Tuning a nanobody against a SnoaL-like protein

The target is a SnoaL-like domain-containing protein from Pseudomonadota, and the sequence used here may be just one domain of it. The binding site spans a helix, several strands and their neighboring loops, mixing oily side chains with charged ones.

Target sequence: MALFEKLVKSLESNTADDYLELLHPEYVFVRHQSGEEVAKEAWSATVTGMFNAMAEGKLSWSDTRCLYENDDILVYHNIGTFPDGTKESIIAVHTLRDGKIIRTESGATPLNL

The binder is a 125-residue nanobody, with binding loops called CDR1, CDR2 and CDR3.

Starting sequence: QVQLVESGGGLVQAGGSLRLACIASGRTSGIRSMAWFRQAPGKEREFVAAISWRTDKTYYGESVKGRFTISRDNAKNTVYLQMNRLKPEDTAVYFCAADTDGFGFFRAESGFDFWGQGTQVTVSS

Backbone model:
């Protein structure tokens, strides 16, 4: 199963576990405005909150598409509807190592201003 | 890039009220939400309340819901926390936080990019 398919499937589950299993032990999330690198442990707490919000219907993803994938990189697009009711078009770039995501960089464009 | 300064902490008797303020300065145009967290001695930081910068929608931790109110004044880039019916277990250092990419809506401290230095609130029994 391609990593994109595993990622999409993980977002359909009730817990963050399948998603977190896709992350390399040295994973970092890069905040798109500050450039701050958030280590896996701290990012896991944010992701747990995201899955809780998805279960409550307060966060949802739509129009999820793989733009490019090989052994080194996964690029995808989706639209996020956030708990405050705002929507964003998101492009995420995942750097891969040993079949795991080691780094995520992203950008977002507000849609319903 | 964003600086946050809290004020309004102090000593208050149980049952009393206190109002905290947090002034944001610097590159504030990118803020998506602002929040209050608190940390009691020997405990992890706990989410208290958050407000969306785009819609003014508010969110509360279960332990403070109904007692605390978060609000803001956009003209002054200021967020307030009105704390009513204070209990000794509300004693903590209260931190203001700002989120610039929307991850603050998920209530973990790792969702916030910028932090103030904190203000002490002590509730006597």
């Amino acid at each position: 199963m391609a990593l994109f398919e595993k990622l999409v499937k993980s977002l359909e589950s009730n817990t963050a576990d399948d998603y977190l299993e896709l992350l390399h032990p040295e994973y970092v999330f890069v905040r798109h405005q500050s450039g701050e690198e958030v280590a896996k442990e701290a990012w896991s707490a944010t992701v747990t909150g995201m899955f809780n919000a998805m279960a409550e219907g307060k966060l949802s993803w739509s129009d999820t598409r793989c733009l490019y994938e090989n052994d080194d990189i996964l690029v995808y697009h989706n639209i996020g509807t956030f708990p405050d009711g705002t929507k964003e078009s998101i492009i995420a770039v995942h750097t891969l190592r040993d079949g795991k995501i080691i780094r995520t960089e992203s950008g977002a464009t507000p849609l319903n201003l | 890039q964003v600086q946050l300064v809290e004020s309004g902490g102090g000593l208050v008797q149980a049952g009393g009220s206190l109002r905290l303020a947090c002034i944001a300065s610097g590159r504030t145009s990118g803020i998506r939400s602002m929040a209050w967290f608190r940390q009691a001695p020997g405990k992890e930081r706990e989410f208290v309340a958050a407000i969306s910068w785009r819609t003014d929608k508010t969110y509360y931790g279960e332990s403070v819901k109904g007692r605390f109110t978060i609000s803001r004044d956009n003209a002054k880039n200021t967020v307030y926390l009105q704390m009513n019916r204070l209990k000794p277990e509300d004693t903590a250092v209260y931190f203001c936080a700002a989120d610039t990419d929307g991850f603050g809506f998920f209530r973990a401290e790792s969702g916030f990019d910028f932090w103030g230095q904190g203000t002490q609130v002590t509730v006597s029994s």

Residues are numbered sequentially along each chain, not by an antibody scheme. All structures and binding effects here are computed, not measured. Each variant is made from, and compared with, the best design so far, called the template.

Problem: In the binder's CDR3, Gly111 hydrogen bonds through its backbone to the target's Thr46. What does G111E do?

Solution: Predicted binding is sharply reduced. The glutamate rests against Thr46, and its backbone bonds to the target's Arg31 instead. Glycine's small size or flexibility probably suits this spot, and the template keeps it.

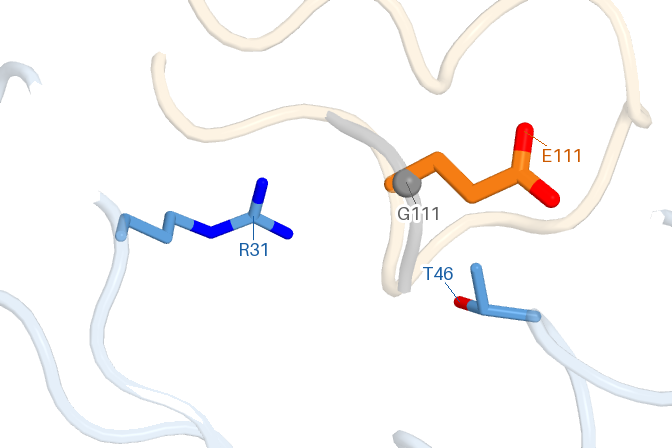
G111E beside the target's Arg31 and Thr46, with the old side chain gray, the new one orange and target residues blue. These views use one predicted model apiece and draw its polar contacts as dashes; only those that persist from model to model count as bonds in the text.

Problem: Also in CDR3, Phe105 lies against the target's Phe82, Pro83 and Asp84, Ser110 hydrogen bonds to its Arg31, Ala42 and Thr46, and Asp113 forms a salt bridge with that arginine. How does F105K/S110Y/D113L fare?

Solution: This variant is far less likely to bind, by the model, which cannot place it reliably on the target. An aromatic contact, a small hydrogen bonder and a charge pair all change together, so none can be singled out.

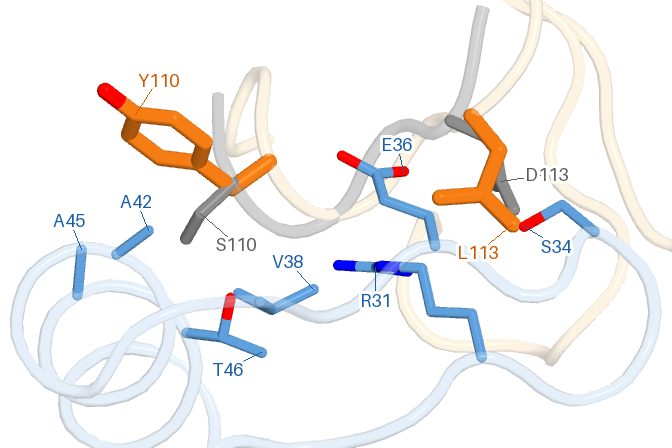
S110Y and D113L with the target's Arg31, Ala42 and Thr46.

Problem: The binder's Asp101 and Asp113, both in CDR3, pair with the target's Arg31, and Asp101 also touches its His32. What happens when D101E/D113E lengthens both acids?

Solution: Predicted affinity is higher, and this becomes the template. Glu101 keeps its salt bridge and adds a hydrogen bond to the backbone of His32. Glu113 trades its bridge for hydrogen bonds to the target's Gln33 and Ser34. Extra reach into this loop may help, though either substitution could be responsible.

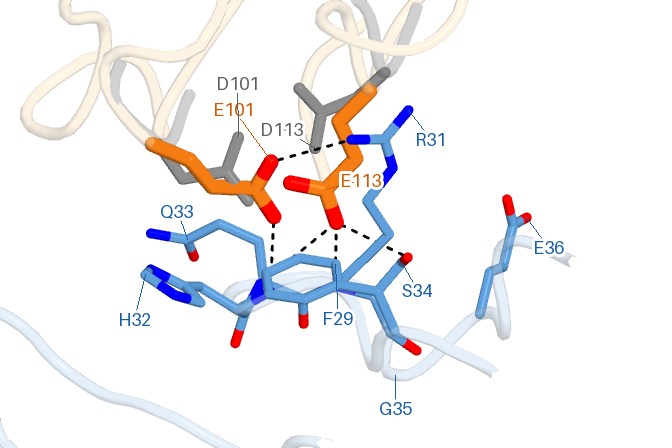
D101E and D113E along the target's Arg31, His32, Gln33 and Ser34.

Problem: The binder's Glu113 now contacts the target's Arg31, Gln33 and Ser34. What is the effect of E113Y?

Solution: The result is a much poorer predicted binder. The tyrosine still touches Arg31 and bonds to the target's Glu36, but the bonds to Gln33 and Ser34 disappear. A compact acid seems to suit the arginine's surroundings better than a bulky neutral ring.

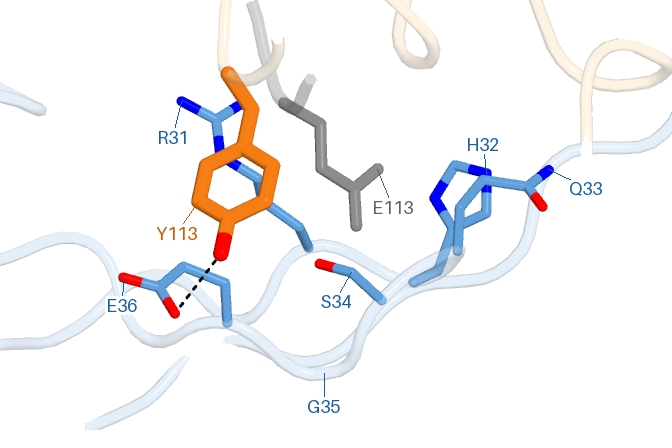
E113Y with the target's Arg31, Gln33, Ser34 and Glu36.

Problem: CDR3's Phe103 nestles among the target's Phe29, Trp43, Thr46 and Met50. The binder's Phe112 bonds through its backbone to the target's Arg31, and Phe114 touches its Gln33. What follows from F103W/F112S/F114Y?

Solution: Predicted binding falls steeply, and no trustworthy complex emerges. Tryptophan may be too large for the hydrophobic space around position 103, but the other substitutions could also contribute.

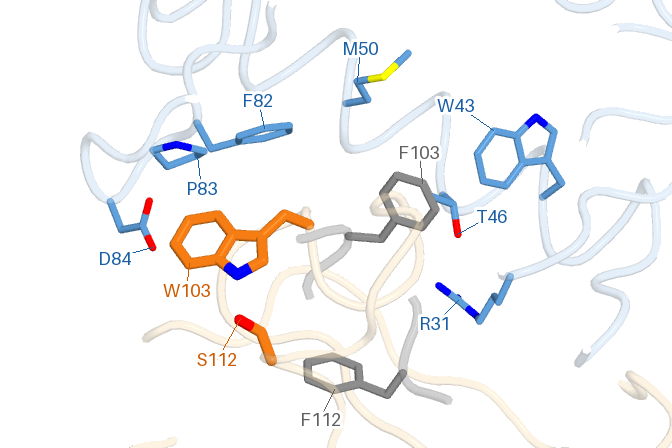
F103W and F112S with the target's Arg31, Trp43, Thr46 and Met50.

Problem: Thr55 in CDR2 touches the target's Asp84, while the binder's Glu101 engages its Arg31 and His32. How does T55G/E101D compare?

Solution: Predicted affinity is lower. Gly55 makes no lasting contact, and Asp101 keeps the salt bridge but loses the bond to the His32 backbone. The binder's Ser52 also loses its hydrogen bond to Asp84, so a loosened CDR2 may share the blame.

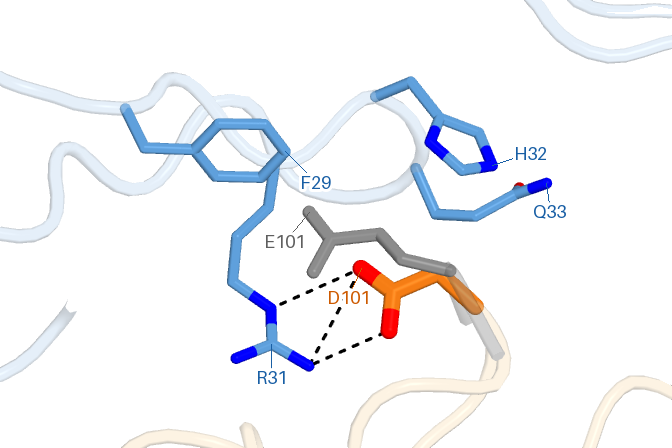
E101D near the target's Phe29, Arg31, His32 and Gln33.

Problem: In CDR2, Arg54 meets the target's Thr86 and Pro110 and pairs with its Glu88, while Lys57 bonds to the backbone of its Pro83. The binder's Gly111 bonds to the target's Thr46. What does R54Y/K57I/G111D bring?

Solution: The variant is less likely to bind, by the model. Tyr54 shifts to the target's Leu113, Ile57 leans on its Asp84, and Asp111 bonds to Thr46. Removing positive charges beside an acidic patch is a plausible cost, as is giving up the glycine.

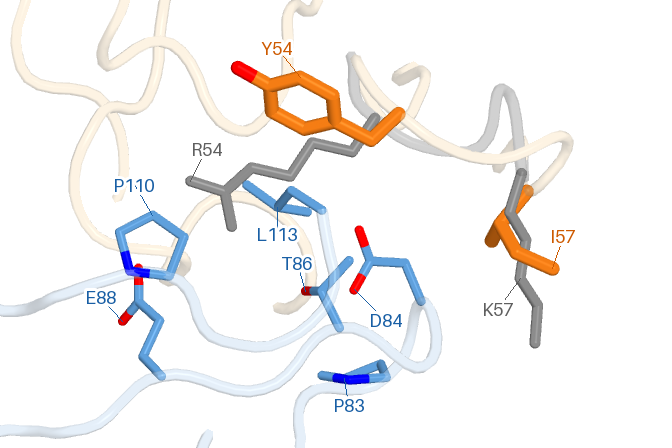
R54Y and K57I with the target's Pro83, Asp84, Glu88 and Leu113.

Problem: CDR2's Tyr59 bonds to the backbone of the target's Asp84, and the binder's Phe105 covers target residues 82 to 84. Its neighbor Phe106 fits among the target's Gly49, Met50, Ala53, Leu59, Phe82 and Pro83. What about Y59N/F105W/F106L?

Solution: Predicted binding is greatly reduced. Asn59 loses touch with the target, Trp105 misses Phe82, and Leu106 reaches only the helix, at Thr46, Gly49 and Met50. Incomplete filling of this hydrophobic pocket is a likely contributor.

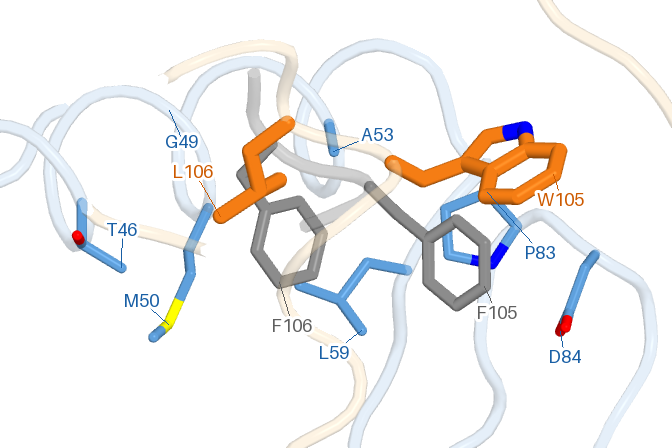
F106L and F105W with the target's Gly49, Met50, Pro83 and Asp84.

Problem: Gly102 in CDR3 only grazes the target's Phe82. What does G102N change?

Solution: This is a better predicted binder and the new template. The asparagine lies against Phe82 and hydrogen bonds to the target's Glu88. It appears to fill unused space while offering the acid a polar partner, and as the only substitution it earns the credit.

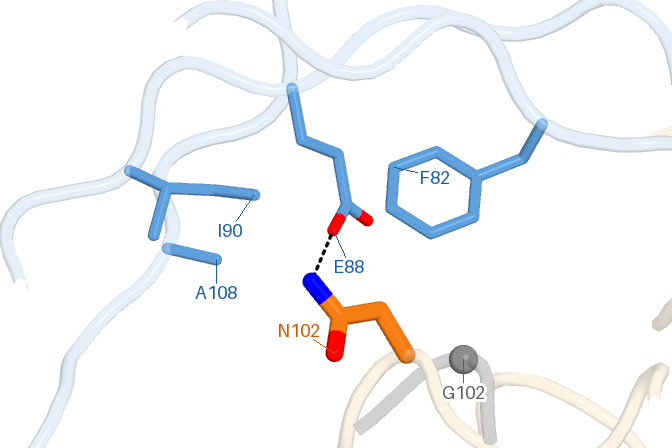
G102N with the target's Phe82, Glu88, Ile90 and Ala108.

Problem: CDR1's Arg32 pairs with the target's Asp84 and Glu88 and bonds to its Thr86. The binder's Lys57 contacts the target's Pro83 and Asp84, and Glu101 holds its Arg31 and His32. How does R32Y/K57G/E101D do?

Solution: Predicted binding is reduced. Tyr32 keeps only a hydrogen bond to Glu88, and Gly57 falls out of contact. Asp101 preserves the glutamate's interactions this time, which points toward the lost positive side chains without proving it.

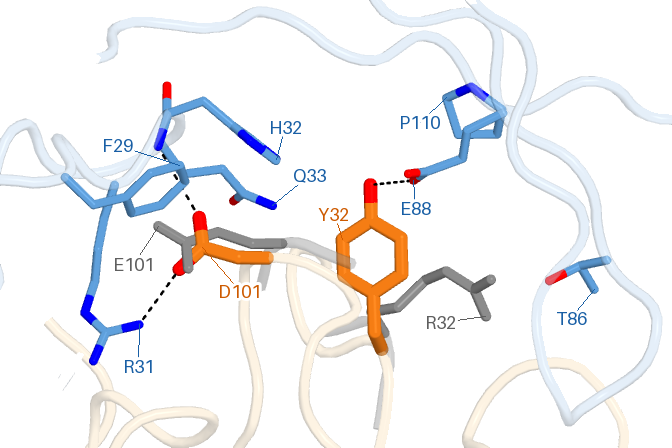
E101D and R32Y with the target's Arg31, His32, Thr86 and Glu88.

Problem: CDR2's Ser52 hydrogen bonds to the target's Asp84, whereas CDR3's Glu109 has no consistent partner on the target. What comes of S52G/E109D?

Solution: Predicted affinity is much lower. Neither new residue holds a contact, and the binder's Arg32 also lets go of Asp84. The serine hydroxyl may anchor CDR2, although an effect of Asp109 on loop shape cannot be excluded.

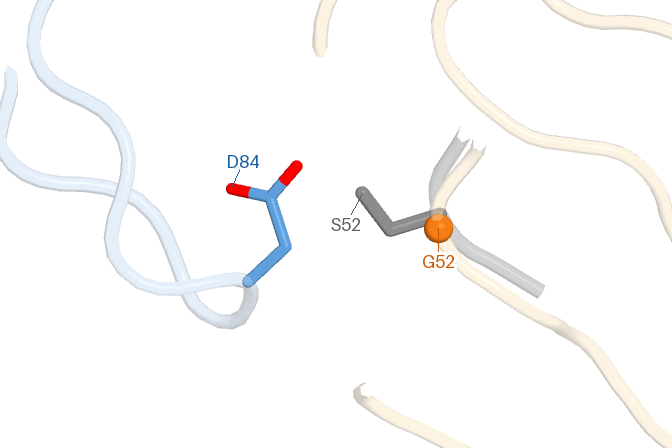
S52G beside the target's Asp84.

Problem: The binder's Phe103 sits against the target's Phe29, Trp43, Thr46 and Met50, and Ser110 is tucked between its Arg31 and the helix at Ala42, Trp43 and Thr46. What does F103Y/S110F do?

Solution: By the model, binding is far less likely, and the nanobody's position becomes uncertain. A ring at 110 would remove the serine's hydroxyl and could crowd the helix, while tyrosine at 103 would bring a polar group into oily surroundings.

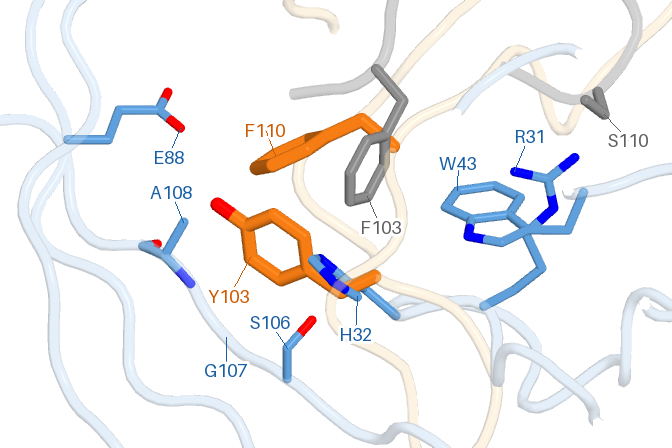
S110F and F103Y laid onto the template's pose, with the target's Arg31, His32, Trp43 and Glu88.

Problem: The binder's Ser52 bonds to the target's Asp84, Arg54 contacts its Thr86, Glu88 and Pro110, and Phe112 just brushes its Arg31. How does S52H/R54F/F112W turn out?

Solution: It is a far poorer predicted binder. His52 hardly reaches Asp84, Phe54 moves to the target's Leu113, and Trp112 adds no real contact. Rings seem to be poor replacements for CDR2's hydrogen bond donors on this acidic surface.

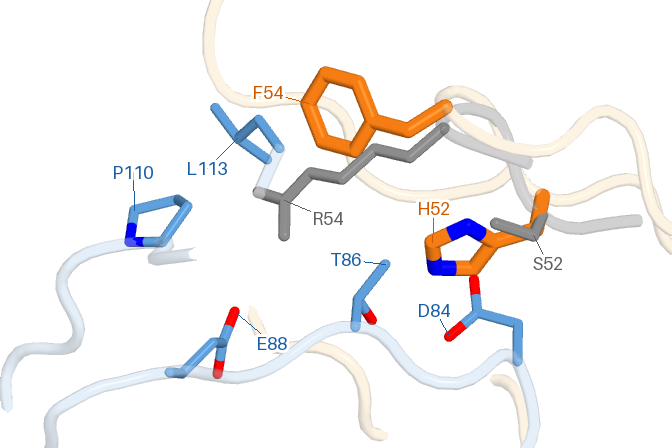
R54F and S52H with the target's Asp84, Thr86, Glu88 and Leu113.

Problem: The binder's Phe106 spans the pocket from the target's Gly49, Met50 and Ala53 to its Leu59, Phe82 and Pro83. What is the effect of F106P alone?

Solution: Predicted binding drops sharply. Proline touches only Gly49, leaving the pocket largely empty, and it may also distort the loop. The phenyl ring looks like a central anchor.

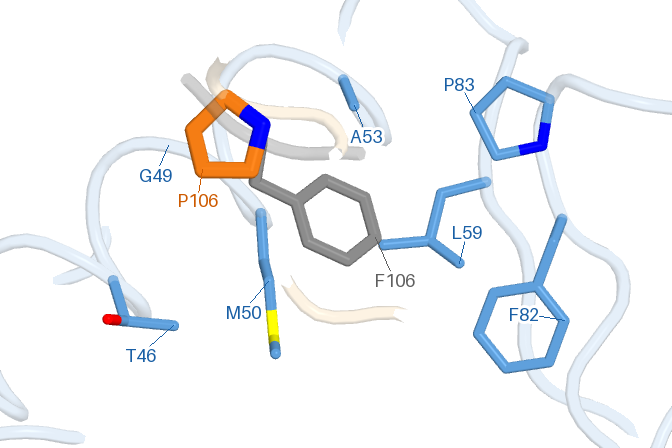
F106P with the target's Gly49, Met50, Ala53, Leu59, Phe82 and Pro83.

Problem: The binder's Phe105 covers the target's Phe82, Pro83 and Asp84, Ser110 bonds to its Arg31, Ala42 and Thr46, and Phe112 skims that arginine. What happens with F105L/S110I/F112E?

Solution: Predicted affinity is far lower, with no dependable binding arrangement. The cause cannot be isolated, but once again a larger residue has displaced the closely fitted serine.

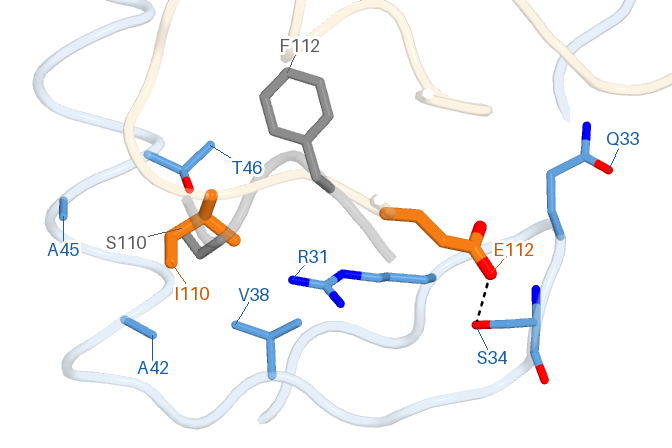
S110I and F112E with the target's Arg31, Ala42, Ala45 and Thr46.

Problem: In CDR2, Trp53 makes no regular contact, and Tyr59 meets the target's Pro83 and Asp84. The binder's Glu113 touches the target's Arg31 and bonds to its Ser34. What does W53R/Y59R/E113D give?

Solution: Predicted binding is improved, and this becomes the template. Neither new arginine settles on the target, and Asp113 simply touches Arg31. The binder's Arg32 and Arg54 each give up a salt bridge and gain a hydrogen bond to the target's backbone, at Ala108 and Leu111 respectively. These contacts do not clearly explain the gain, though added positive charge near the acidic patch might help.

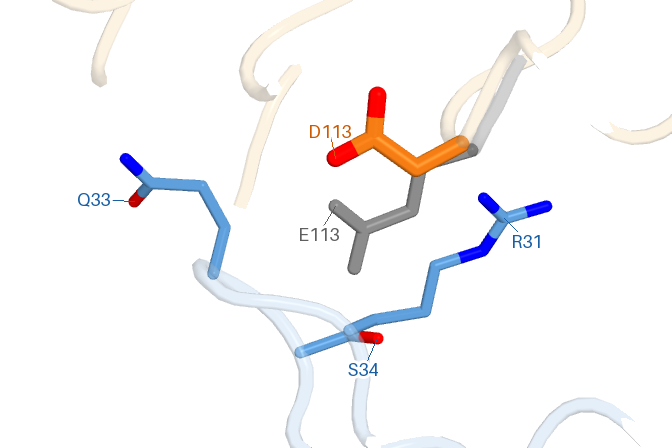
E113D with the target's Arg31, Gln33 and Ser34.

Problem: The binder's Thr55 now bonds to the backbone of the target's Asp84 and touches its Leu113. Phe106 fills its pocket, and Ser110 bonds to the target's Arg31, Ala42 and Thr46. How does T55F/F106V/S110T fare?

Solution: The variant is much less likely to bind, by the model, and its docking is unresolved. Valine is probably too short for the pocket, so this says little about whether threonine could serve at 110.

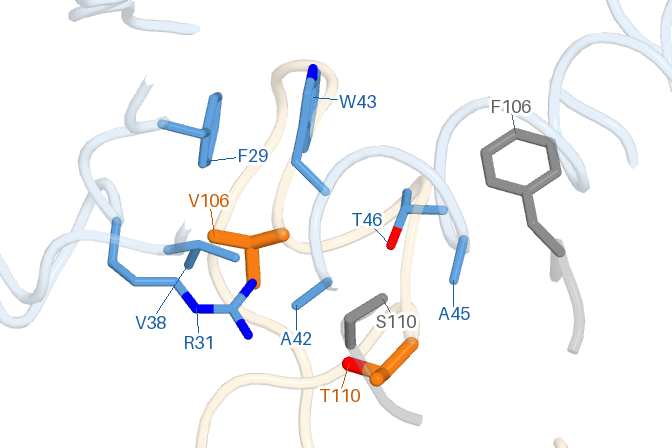
F106V and S110T laid onto the template's pose, with the target's Arg31, Ala42, Trp43 and Thr46.

Problem: The binder's Arg32 engages the target's Glu88, Ala108 and Pro110, and Arg54 meets its Thr86, Leu111 and Leu113. The binder's Arg59 has no fixed partner. What follows from R32G/R54Y/R59Y?

Solution: Predicted binding is heavily reduced, and the model offers no convincing complex. Earlier templates carried Tyr59, so suspicion falls mainly on losing Arg32 and Arg54, with their charge and reach.

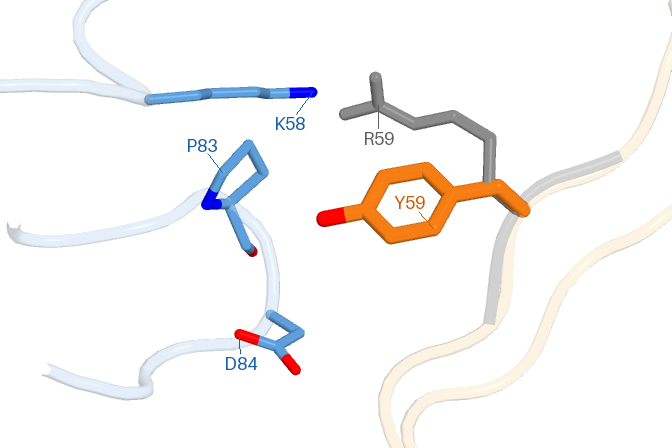
R59Y laid onto the template's pose, with the target's Lys58, Pro83 and Asp84.

Problem: The binder's Phe106 links the target's helix to its Leu59, Phe82 and Pro83, while Asp113 rests against its Arg31. What does F106M/D113N do?

Solution: Predicted affinity is much lower. Methionine keeps part of the pocket but misses Phe82 and the helix's Ala53, and Asn113 touches Arg31 without a negative charge. Losing the flat ring, the charge or both could account for it.

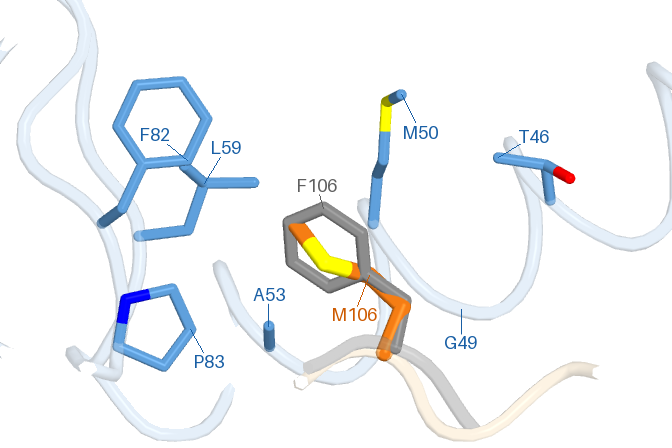
F106M with the target's Gly49, Met50, Ala53, Leu59, Phe82 and Pro83.

The best design overall carries W53R/Y59R/D101E/G102N, with position 113 back at its original aspartate. It is a far better predicted binder than the start, and its interface is modelled with confidence.

Final sequence: QVQLVESGGGLVQAGGSLRLACIASGRTSGIRSMAWFRQAPGKEREFVAAISRRTDKTRYGESVKGRFTISRDNAKNTVYLQMNRLKPEDTAVYFCAADTENFGFFRAESGFDFWGQGTQVTVSS

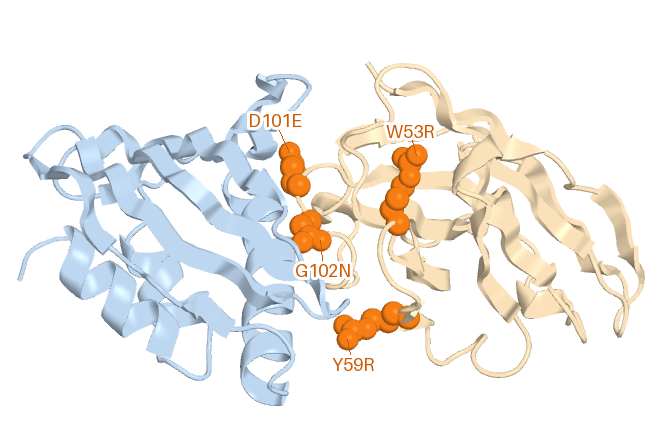
The final complex, with the target pale blue, the binder pale orange and side chains that differ from the start as orange spheres.

For this target, the predictions favor a CDR3 built around phenylalanines. The binder's Phe106 fills the pocket between the target's helix and its Phe82, Phe103 lies against the target's Phe29, Trp43 and Met50, and Phe105 covers its Pro83. The evidence is firmest at 106, since 103 and 105 never change alone. Against the helix, small residues are favored, with serine at binder position 110 and glycine at 111.

Around that core, the predictions favor matching polar chemistry. The target's Arg31 suits acids at binder positions 101 and 113, with glutamate at 101 and either acid at 113. Its Asp84, Thr86 and Glu88 suit hydrogen bond donors and positive charge, supplied by the binder's Arg32, Ser52, Arg54, Thr55, Lys57 and Asn102. The changes to avoid, by these predictions, are replacing the ring at 106, adding bulk at 110, 111 or 113, and stripping donors and positive charges from the loops facing the acidic patch.